The target was an AlpA family transcriptional regulator from Rhodobacterales, possibly a single domain of the full protein.

Target sequence: MTQLQRLGVNDSTAARMIGVTKAEFLAMVRTGTMPQPRPLGPGILRWRVADLDDALRPPRFEAEEFEP

Starting nanobody (VHH): QVQLQESGGGLVQPGGSLRLSCTASESLYDINSMGWYRQISGKERELVARIYIVDSETDYSDSVKGRFTITRDNTKNTVYLQMNSLKRGDTAVYYCNAMKGFGNNIKDIWGQGTQVTVSS

Computed backbone of the complex, before any changes:
């Protein structure tokens, strides 16, 4: 691999990746529709890219996990 | 799981002030908002103030706007409610609340409540 994979993003980049405005993204975070960020330091909040991807997936049911 | 430790209630004269505090036992990673509700005797529990963890945006009930201020300590899992210009109608049990979770696993966590009494 000739380039680093990005693991965490700020609110502006997270919103862009989801396809919404920053204001819409933060409203979704407030209500739990999108995950909370990790606080890495003063004024430094980062969302895991994997968590944003998972938030867009349909809910999984226990029966679906047993019946591949 | 998240436990809430609250303090600061008491007896105060009309026009007086009190400051409530509430500390969550866990990292704020999974906590969406913290705040206070109150239950006035004979009524249902109602929102007083809430602060959202991601951006510190706040909600206040109309009955307390301009008199109460909710703040958060960025270095702790703690929120404060500064209650100024207290009126007899503010007498209630005040409950700390935290909304926790994501997606289909959103839950409310409640403190044990602290009495605030405004009387001459």
């Amino acid at each position: 691999m000739t380039q680093l994979q990005r693991l965490g993003v700020n609110d502006s980049t997270a919103a862009r990746m989801i396809g919404v405005t920053k204001a819409e993204f933060l409203a979704m975070v407030r209500t739990g529709t999108m995950p909370q960020p990790r606080p890495l330091g003063p004024g430094i909040l980062r969302w895991r890219v994997a968590d944003l991807d998972d938030a867009l997936r349909p809910p999984r049911f226990e029966a679906e996990e047993f019946e591949p | 799981q998240v436990q809430l430790q609250e303090s600061g209630g008491g007896l105060v004269q009309p026009g007086g002030s009190l400051r409530l505090s509430c500390t969550a036992s866990e990292s704020l990673y999974d906590i969406n908002s913290m705040g206070w509700y109150r239950q006035i005797s004979g009524k249902e529990r109602e929102l007083v103030a809430r602060i959202y963890i991601v951006d510190s945006e706040t909600d206040y009930s109309d009955s307390v706007k301009g008199r109460f201020t909710i703040t958060r300590d960025n270095t702790k899992n703690t929120v404060y409610l500064q209650m100024n210009s207290l009126k007899r109608g503010d007498t209630a049990v005040y409950y700390c609340n935290a909304m926790k979770g994501f997606g289909n696993n959103i839950k409310d966590i409640w403190g044990q409540g602290t009495q605030v009494t405004v009387s001459s």

The site ran from a target helix carrying L26, V29, R30 and T31 through the G32–P37 loop, with P39, W47 and A55 nearby. In the starting binder, CDR1 hydrogen-bonded to target Q36, CDR2 met R30 and a neighbouring hydrophobic patch, and CDR3 lay along the loop. Residues are numbered sequentially along each chain, not by an antibody scheme.

All structures, and the binding outcomes derived from them, were computed rather than measured. Each candidate was made from and compared with the reference, the best design so far, beginning with the starting nanobody.

## Candidate 1

Y52W+D55W sharply decreased predicted affinity. Binder Y52 had rested against target R30, and binder D55 had formed a salt bridge with it. No reliable complex was obtained, possibly because the tryptophans added bulk and removed the arginine's charge partner.

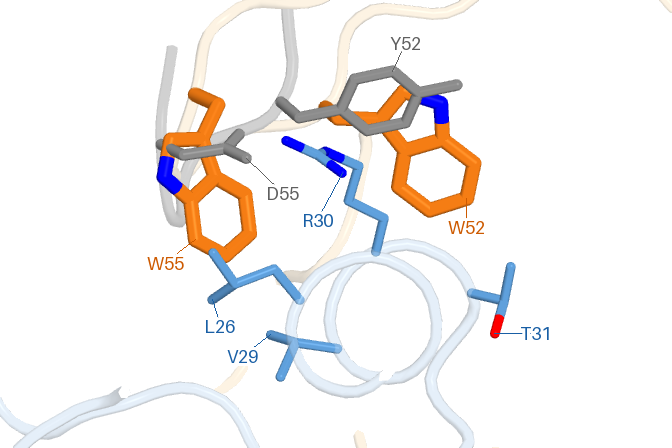
Y52W+D55W near target L26, V29, R30 and T31, with old side chains gray, new ones orange and target residues blue. In every panel, a dashed line is a polar contact in that particular model; the text follows the consensus of the predictions, so the two can differ.

## Candidate 2

Y29S+V54P was predicted to be severely damaging. Binder Y29 had only grazed the target, whereas V54 had occupied the patch formed by target L26, V29, P37 and W47. The candidate could not be placed with confidence; proline may have distorted CDR2.

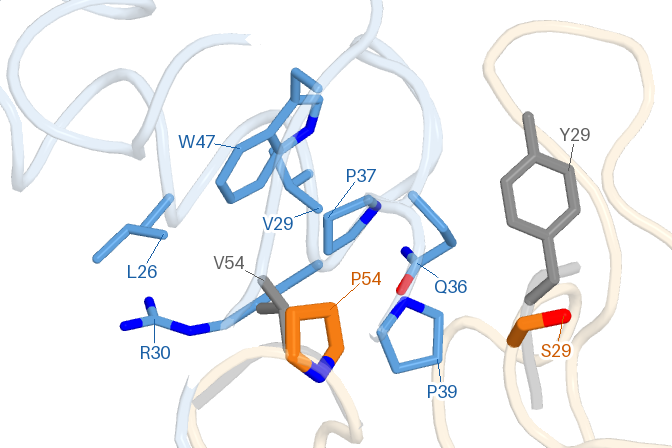
Y29S+V54P laid onto the reference pose, near target L26, V29, P37 and W47.

## Candidate 3

Predicted affinity increased with Y29H+M34I, which became the reference. Binder H29 settled against target P39, replacing the tyrosine's glancing contacts with Q36, P37 and R38, although binder N32 lost its hydrogen bond to target Q36. The smaller ring may have fitted better. Binder position 34 had no consistent contact before or after, but could have contributed indirectly.

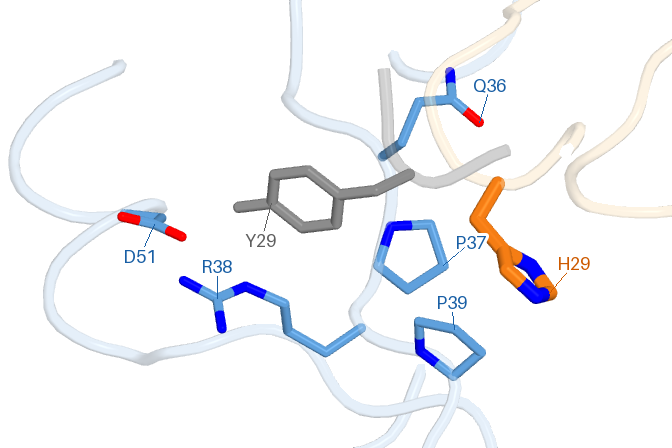
Y29H beside target Q36, P37, R38 and P39.

## Candidate 4

H29Y+N104R decreased predicted affinity. The restored tyrosine lay against target R38 instead of P39, and binder R104 only brushed target P59. Binder N32 regained its hydrogen bond and D55 added packing with target R30, apparently without compensating.

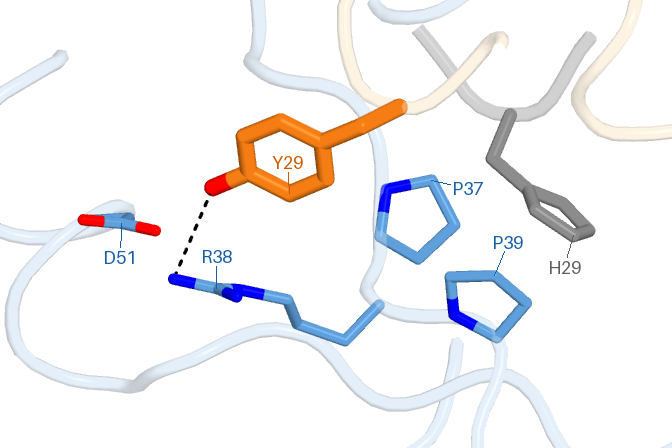
H29Y near target P37, R38 and P39.

## Candidate 5

N104S+I106M was predicted to be damaging. Binder position 104 still lacked a stable contact, and M106 met target G32 as isoleucine had. Binder N32 and F102 gained contacts, but M99 lost its packing against target T31, which may have outweighed them.

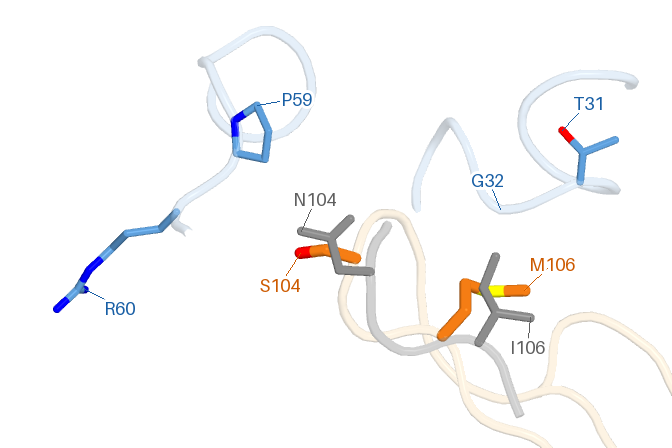
N104S+I106M with target T31, G32, P59 and R60.

## Candidate 6

F102L increased predicted affinity and was carried forward. In CDR3, phenylalanine had touched target T33, M34, P35 and A55, whereas leucine touched only M34 and P35. A smaller aliphatic side chain presumably sat more comfortably against this nonpolar stretch, despite covering less of it.

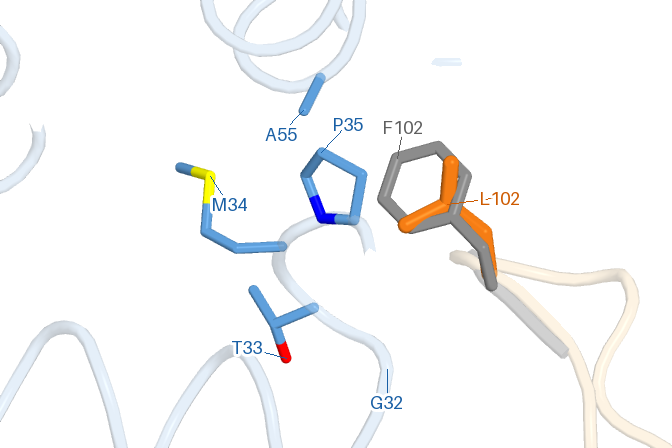
F102L against target T33, M34, P35 and A55.

## Candidate 7

With H29M+V54L, predicted affinity decreased steeply. Binder M29 still met target P39, and L54 still met target L26, V29, P37 and W47. These unchanged partners did not explain the loss.

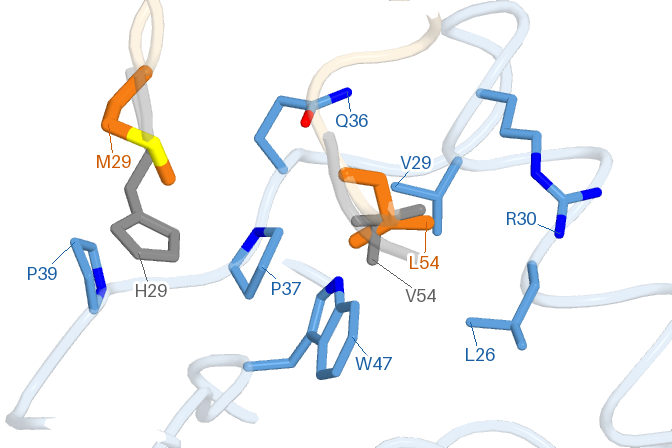
H29M+V54L near target L26, V29, P37, P39 and W47.

## Candidate 8

V54T+D55L brought a decrease in predicted affinity. Binder T54 shifted toward target P39 and hydrogen-bonded to Q36, while binder L55 took over target V29, P37 and W47. Binder E57 replaced D55 in the salt bridge to target R30, perhaps limiting the damage, but binder H29 lost target P39.

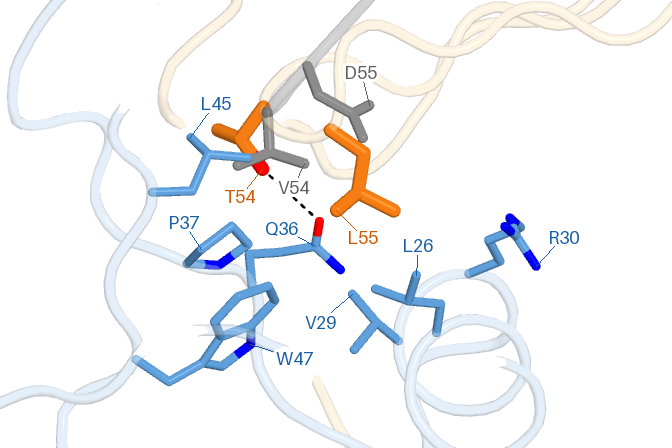
V54T+D55L near target V29, R30, Q36, P37 and W47, with the reference laid onto the new pose.

## Candidate 9

D55E+I106V was predicted to be highly damaging. Binder D55 had paired with target R30, and I106 had covered target G32. Both substitutions were conservative, yet no dependable binding mode emerged, so keeping the negative charge was not sufficient here.

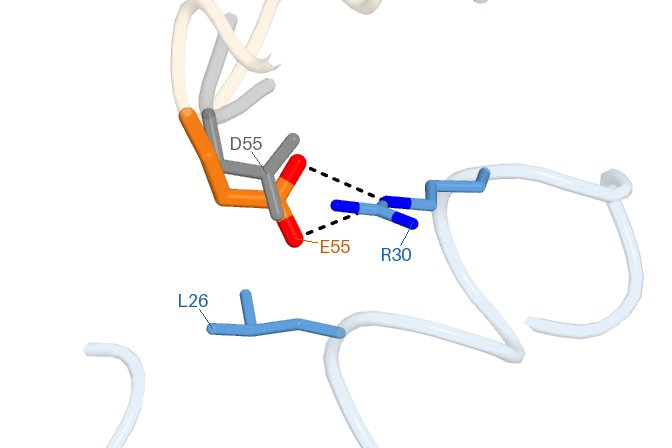
D55E beside target L26 and R30.

## Candidate 10

N32Y+L102Y greatly decreased predicted affinity. Binder N32 had lain against target Q36, and L102 against target M34 and P35. The new placement was uncertain; one or both tyrosines may have been too large to sit along the target loop.

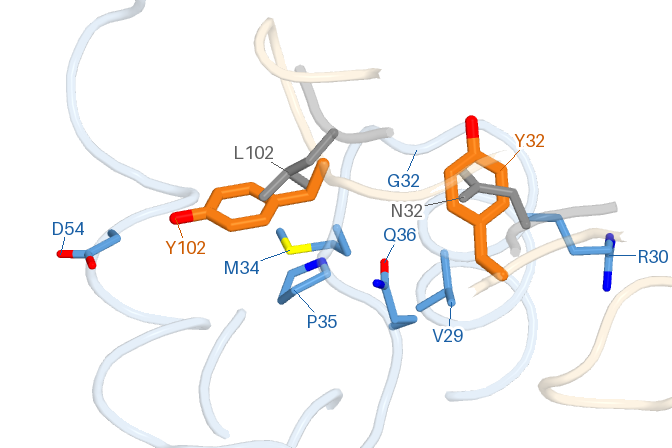
N32Y+L102Y with target G32, M34, P35 and Q36.

## Candidate 11

N104R was predicted to be tolerated, with little change, and was not retained. Arginine packed against target P59, which asparagine had only skimmed, for no evident benefit. This suggested that H29Y had been the costly substitution in candidate 4, although the reference had since changed.

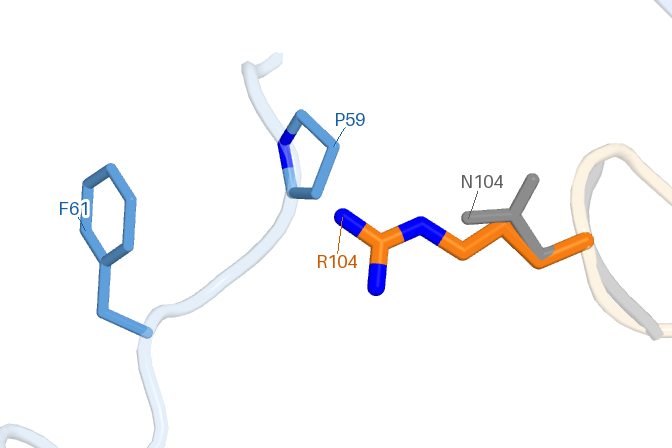
N104R near target P59 and F61.

## Candidate 12

For V54L+L102Y, the decrease in predicted affinity was large. Binder Y102 spread onto target G32 and A55 and hydrogen-bonded to target D54, and further hydrogen bonds formed elsewhere. However, binder L54, H29 and E57 lost target W47, P39 and R30, respectively. The larger side chains may have displaced the binder from its better fit.

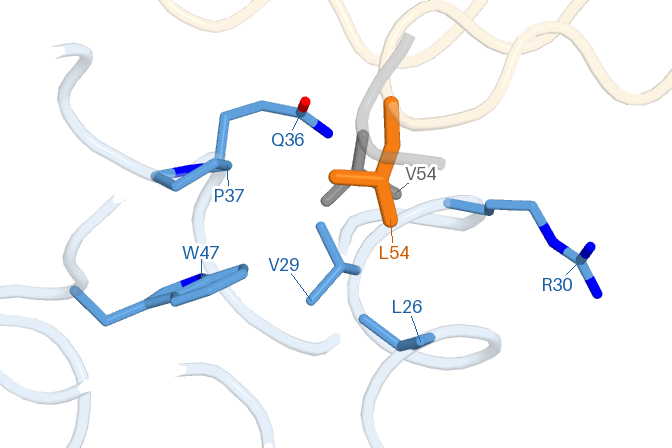
V54L among target L26, V29, P37 and W47.

## Candidate 13

D30N+N104R left predicted affinity essentially unchanged, and the reference was kept. Binder position 30 made no lasting contact in either form. Binder R104 met target P59 and hydrogen-bonded to the backbone of target R60, again suggesting that this edge of the site offered little.

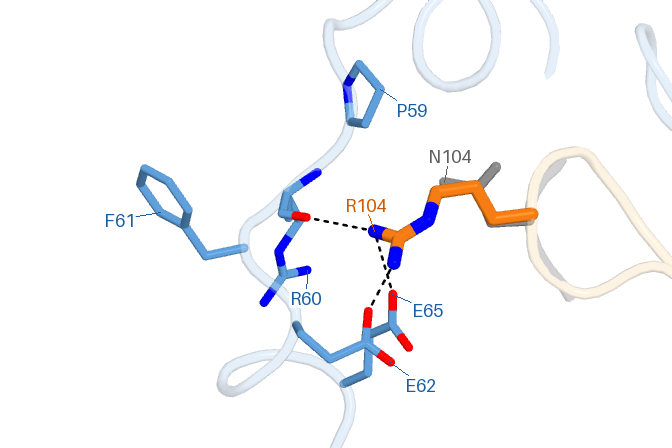
N104R with target P59, R60 and F61.

## Candidate 14

H29M+D55Y was predicted to be strongly damaging. Binder M29 kept target P39, but Y55 exchanged the salt bridge for contacts with target D11, L26 and L45, including a hydrogen bond to D11. Binder V54 lost target L26 and V29, and binder E57 lost target R30, consistent with a bulky ring disturbing CDR2.

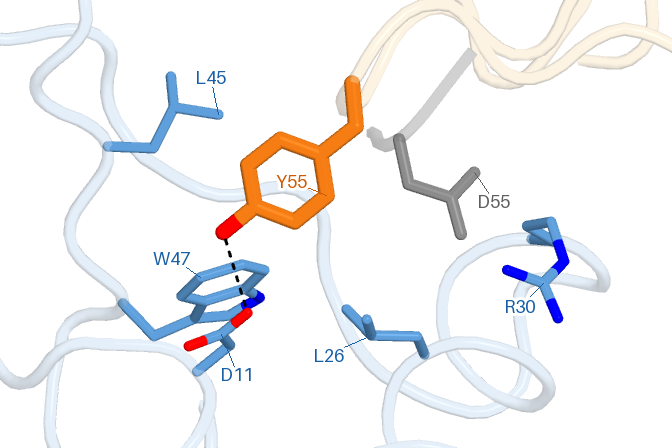
D55Y near target D11, L26, R30 and L45.

## Candidate 15

E57L+G103Q was predicted to be advantageous and became the reference. Binder L57 lay against target R30 as glutamate had, suggesting that this contact needed no charge. Binder Q103 preserved the backbone-to-backbone hydrogen bond with target G32, packed against T33 and added hydrogen bonds to the backbone of target T33 and A55. Its amide plausibly helped anchor CDR3, although neither substitution was tested alone.

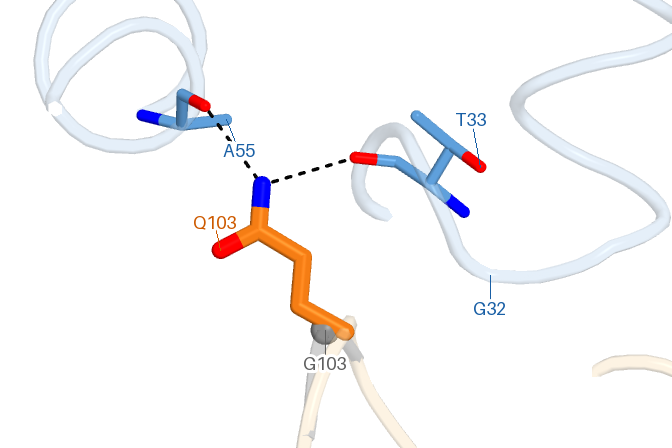
G103Q with target G32, T33 and A55.

## Candidate 16

I31S+N32H markedly decreased predicted affinity. Binder position 31 remained marginal to target Q36, while H32 kept Q36 and also reached target G32. Binder M99 lost target T31, as in candidate 5, perhaps because the larger histidine crowded CDR3.

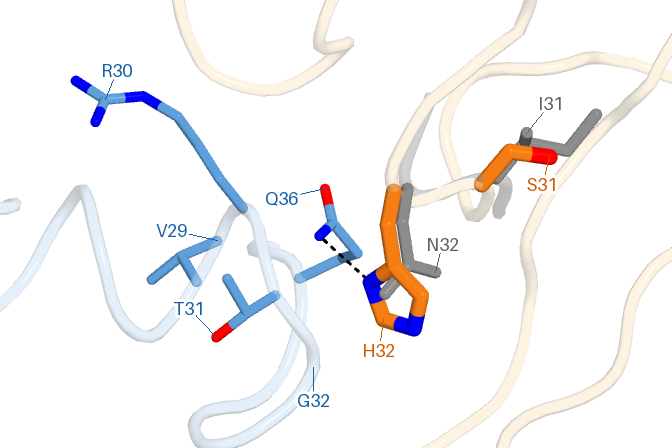
I31S+N32H near target T31, G32 and Q36.

## Candidate 17

H29I+V54I was predicted to be damaging. Binder I29 no longer held target P39, and I54 kept target V29, P37 and W47 but lost L26. Binder N32 switched from packing to hydrogen bonding with target Q36. Greater hydrophobicity apparently could not make up for altered shape.

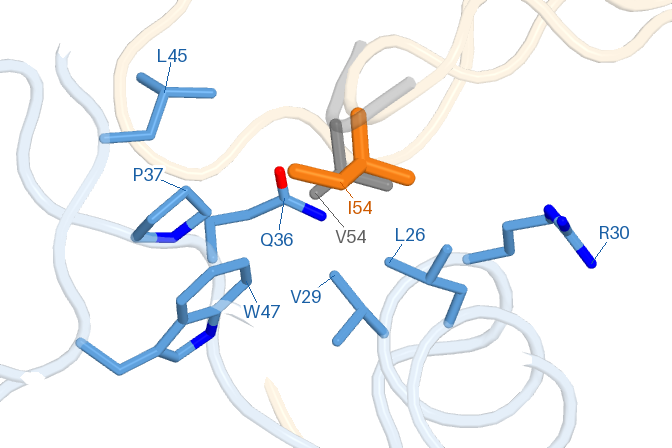
V54I among target L26, V29, P37 and W47.

## Candidate 18

After D55E+I106L, predicted affinity decreased sharply. No credible complex remained in which to assess the former contacts with target R30 and G32. The resemblance to candidate 9 implicated glutamate's extra length, although binder position 106 had changed both times.

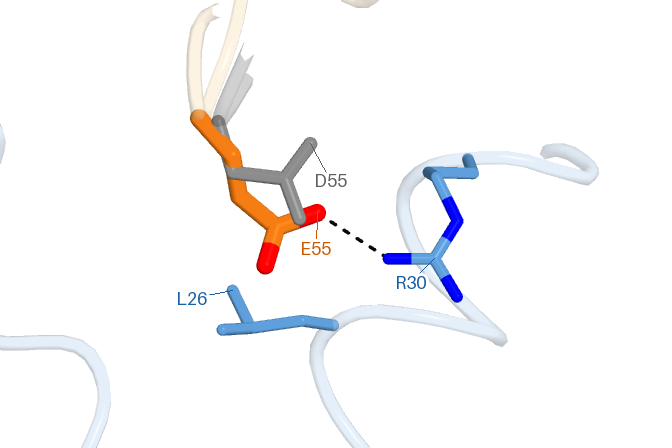
D55E with target L26 and R30.

## Candidate 19

D55T was predicted to be severely damaging. Threonine removed the carboxylate that had paired with target R30, and the binder could not be positioned reliably. This lone substitution gave the clearest evidence that binder D55 mattered, probably through its salt bridge.

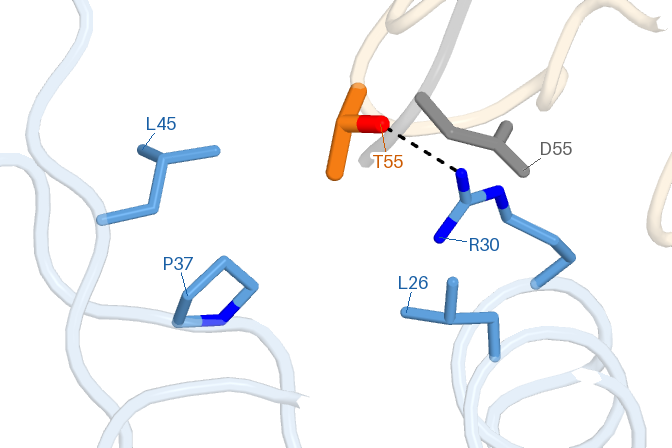
D55T near target L26, R30, P37 and L45.

## Final design

Candidate 15 was the best design overall. It carried Y29H+M34I+E57L+F102L+G103Q, with a confidently modelled interface and much higher predicted affinity than the starting nanobody.

Final sequence: QVQLQESGGGLVQPGGSLRLSCTASESLHDINSIGWYRQISGKERELVARIYIVDSLTDYSDSVKGRFTITRDNTKNTVYLQMNSLKRGDTAVYYCNAMKGLQNNIKDIWGQGTQVTVSS

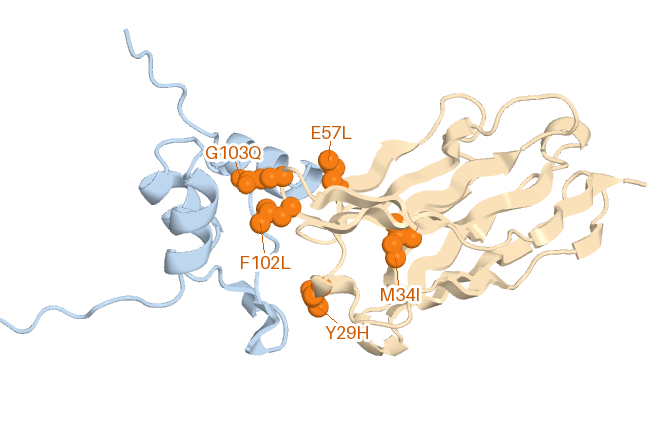
The final complex, with the target pale blue, the binder pale orange and side chains that differ from the start as orange spheres.

## What the predictions favored

In CDR2, the predictions favored a short acidic side chain, D55, paired with target R30, and Y52 and L57 packed against the same arginine. Compact, nonpolar V54 suited the patch of target L26, V29, P37 and W47. In CDR1, they favored a small ring, H29, against target P39 and the modestly sized N32 against target Q36. In CDR3, the preferred arrangement placed aliphatic L102 on target M34 and P35 and Q103 within hydrogen-bonding reach of the target backbone, with hydrophobic M99 and I106 covering target T31 and G32. Of these preferences, only D55 and L102 were isolated by single substitutions.

The predictions disfavored every candidate that replaced binder V54 or D55, even conservatively, as well as those that enlarged N32 or returned an aromatic ring to position 102. Reaching toward target P59 brought no clear gain. Overall, they favored closely fitting side chains around an intact aspartate salt bridge to target R30 over added bulk or peripheral contacts.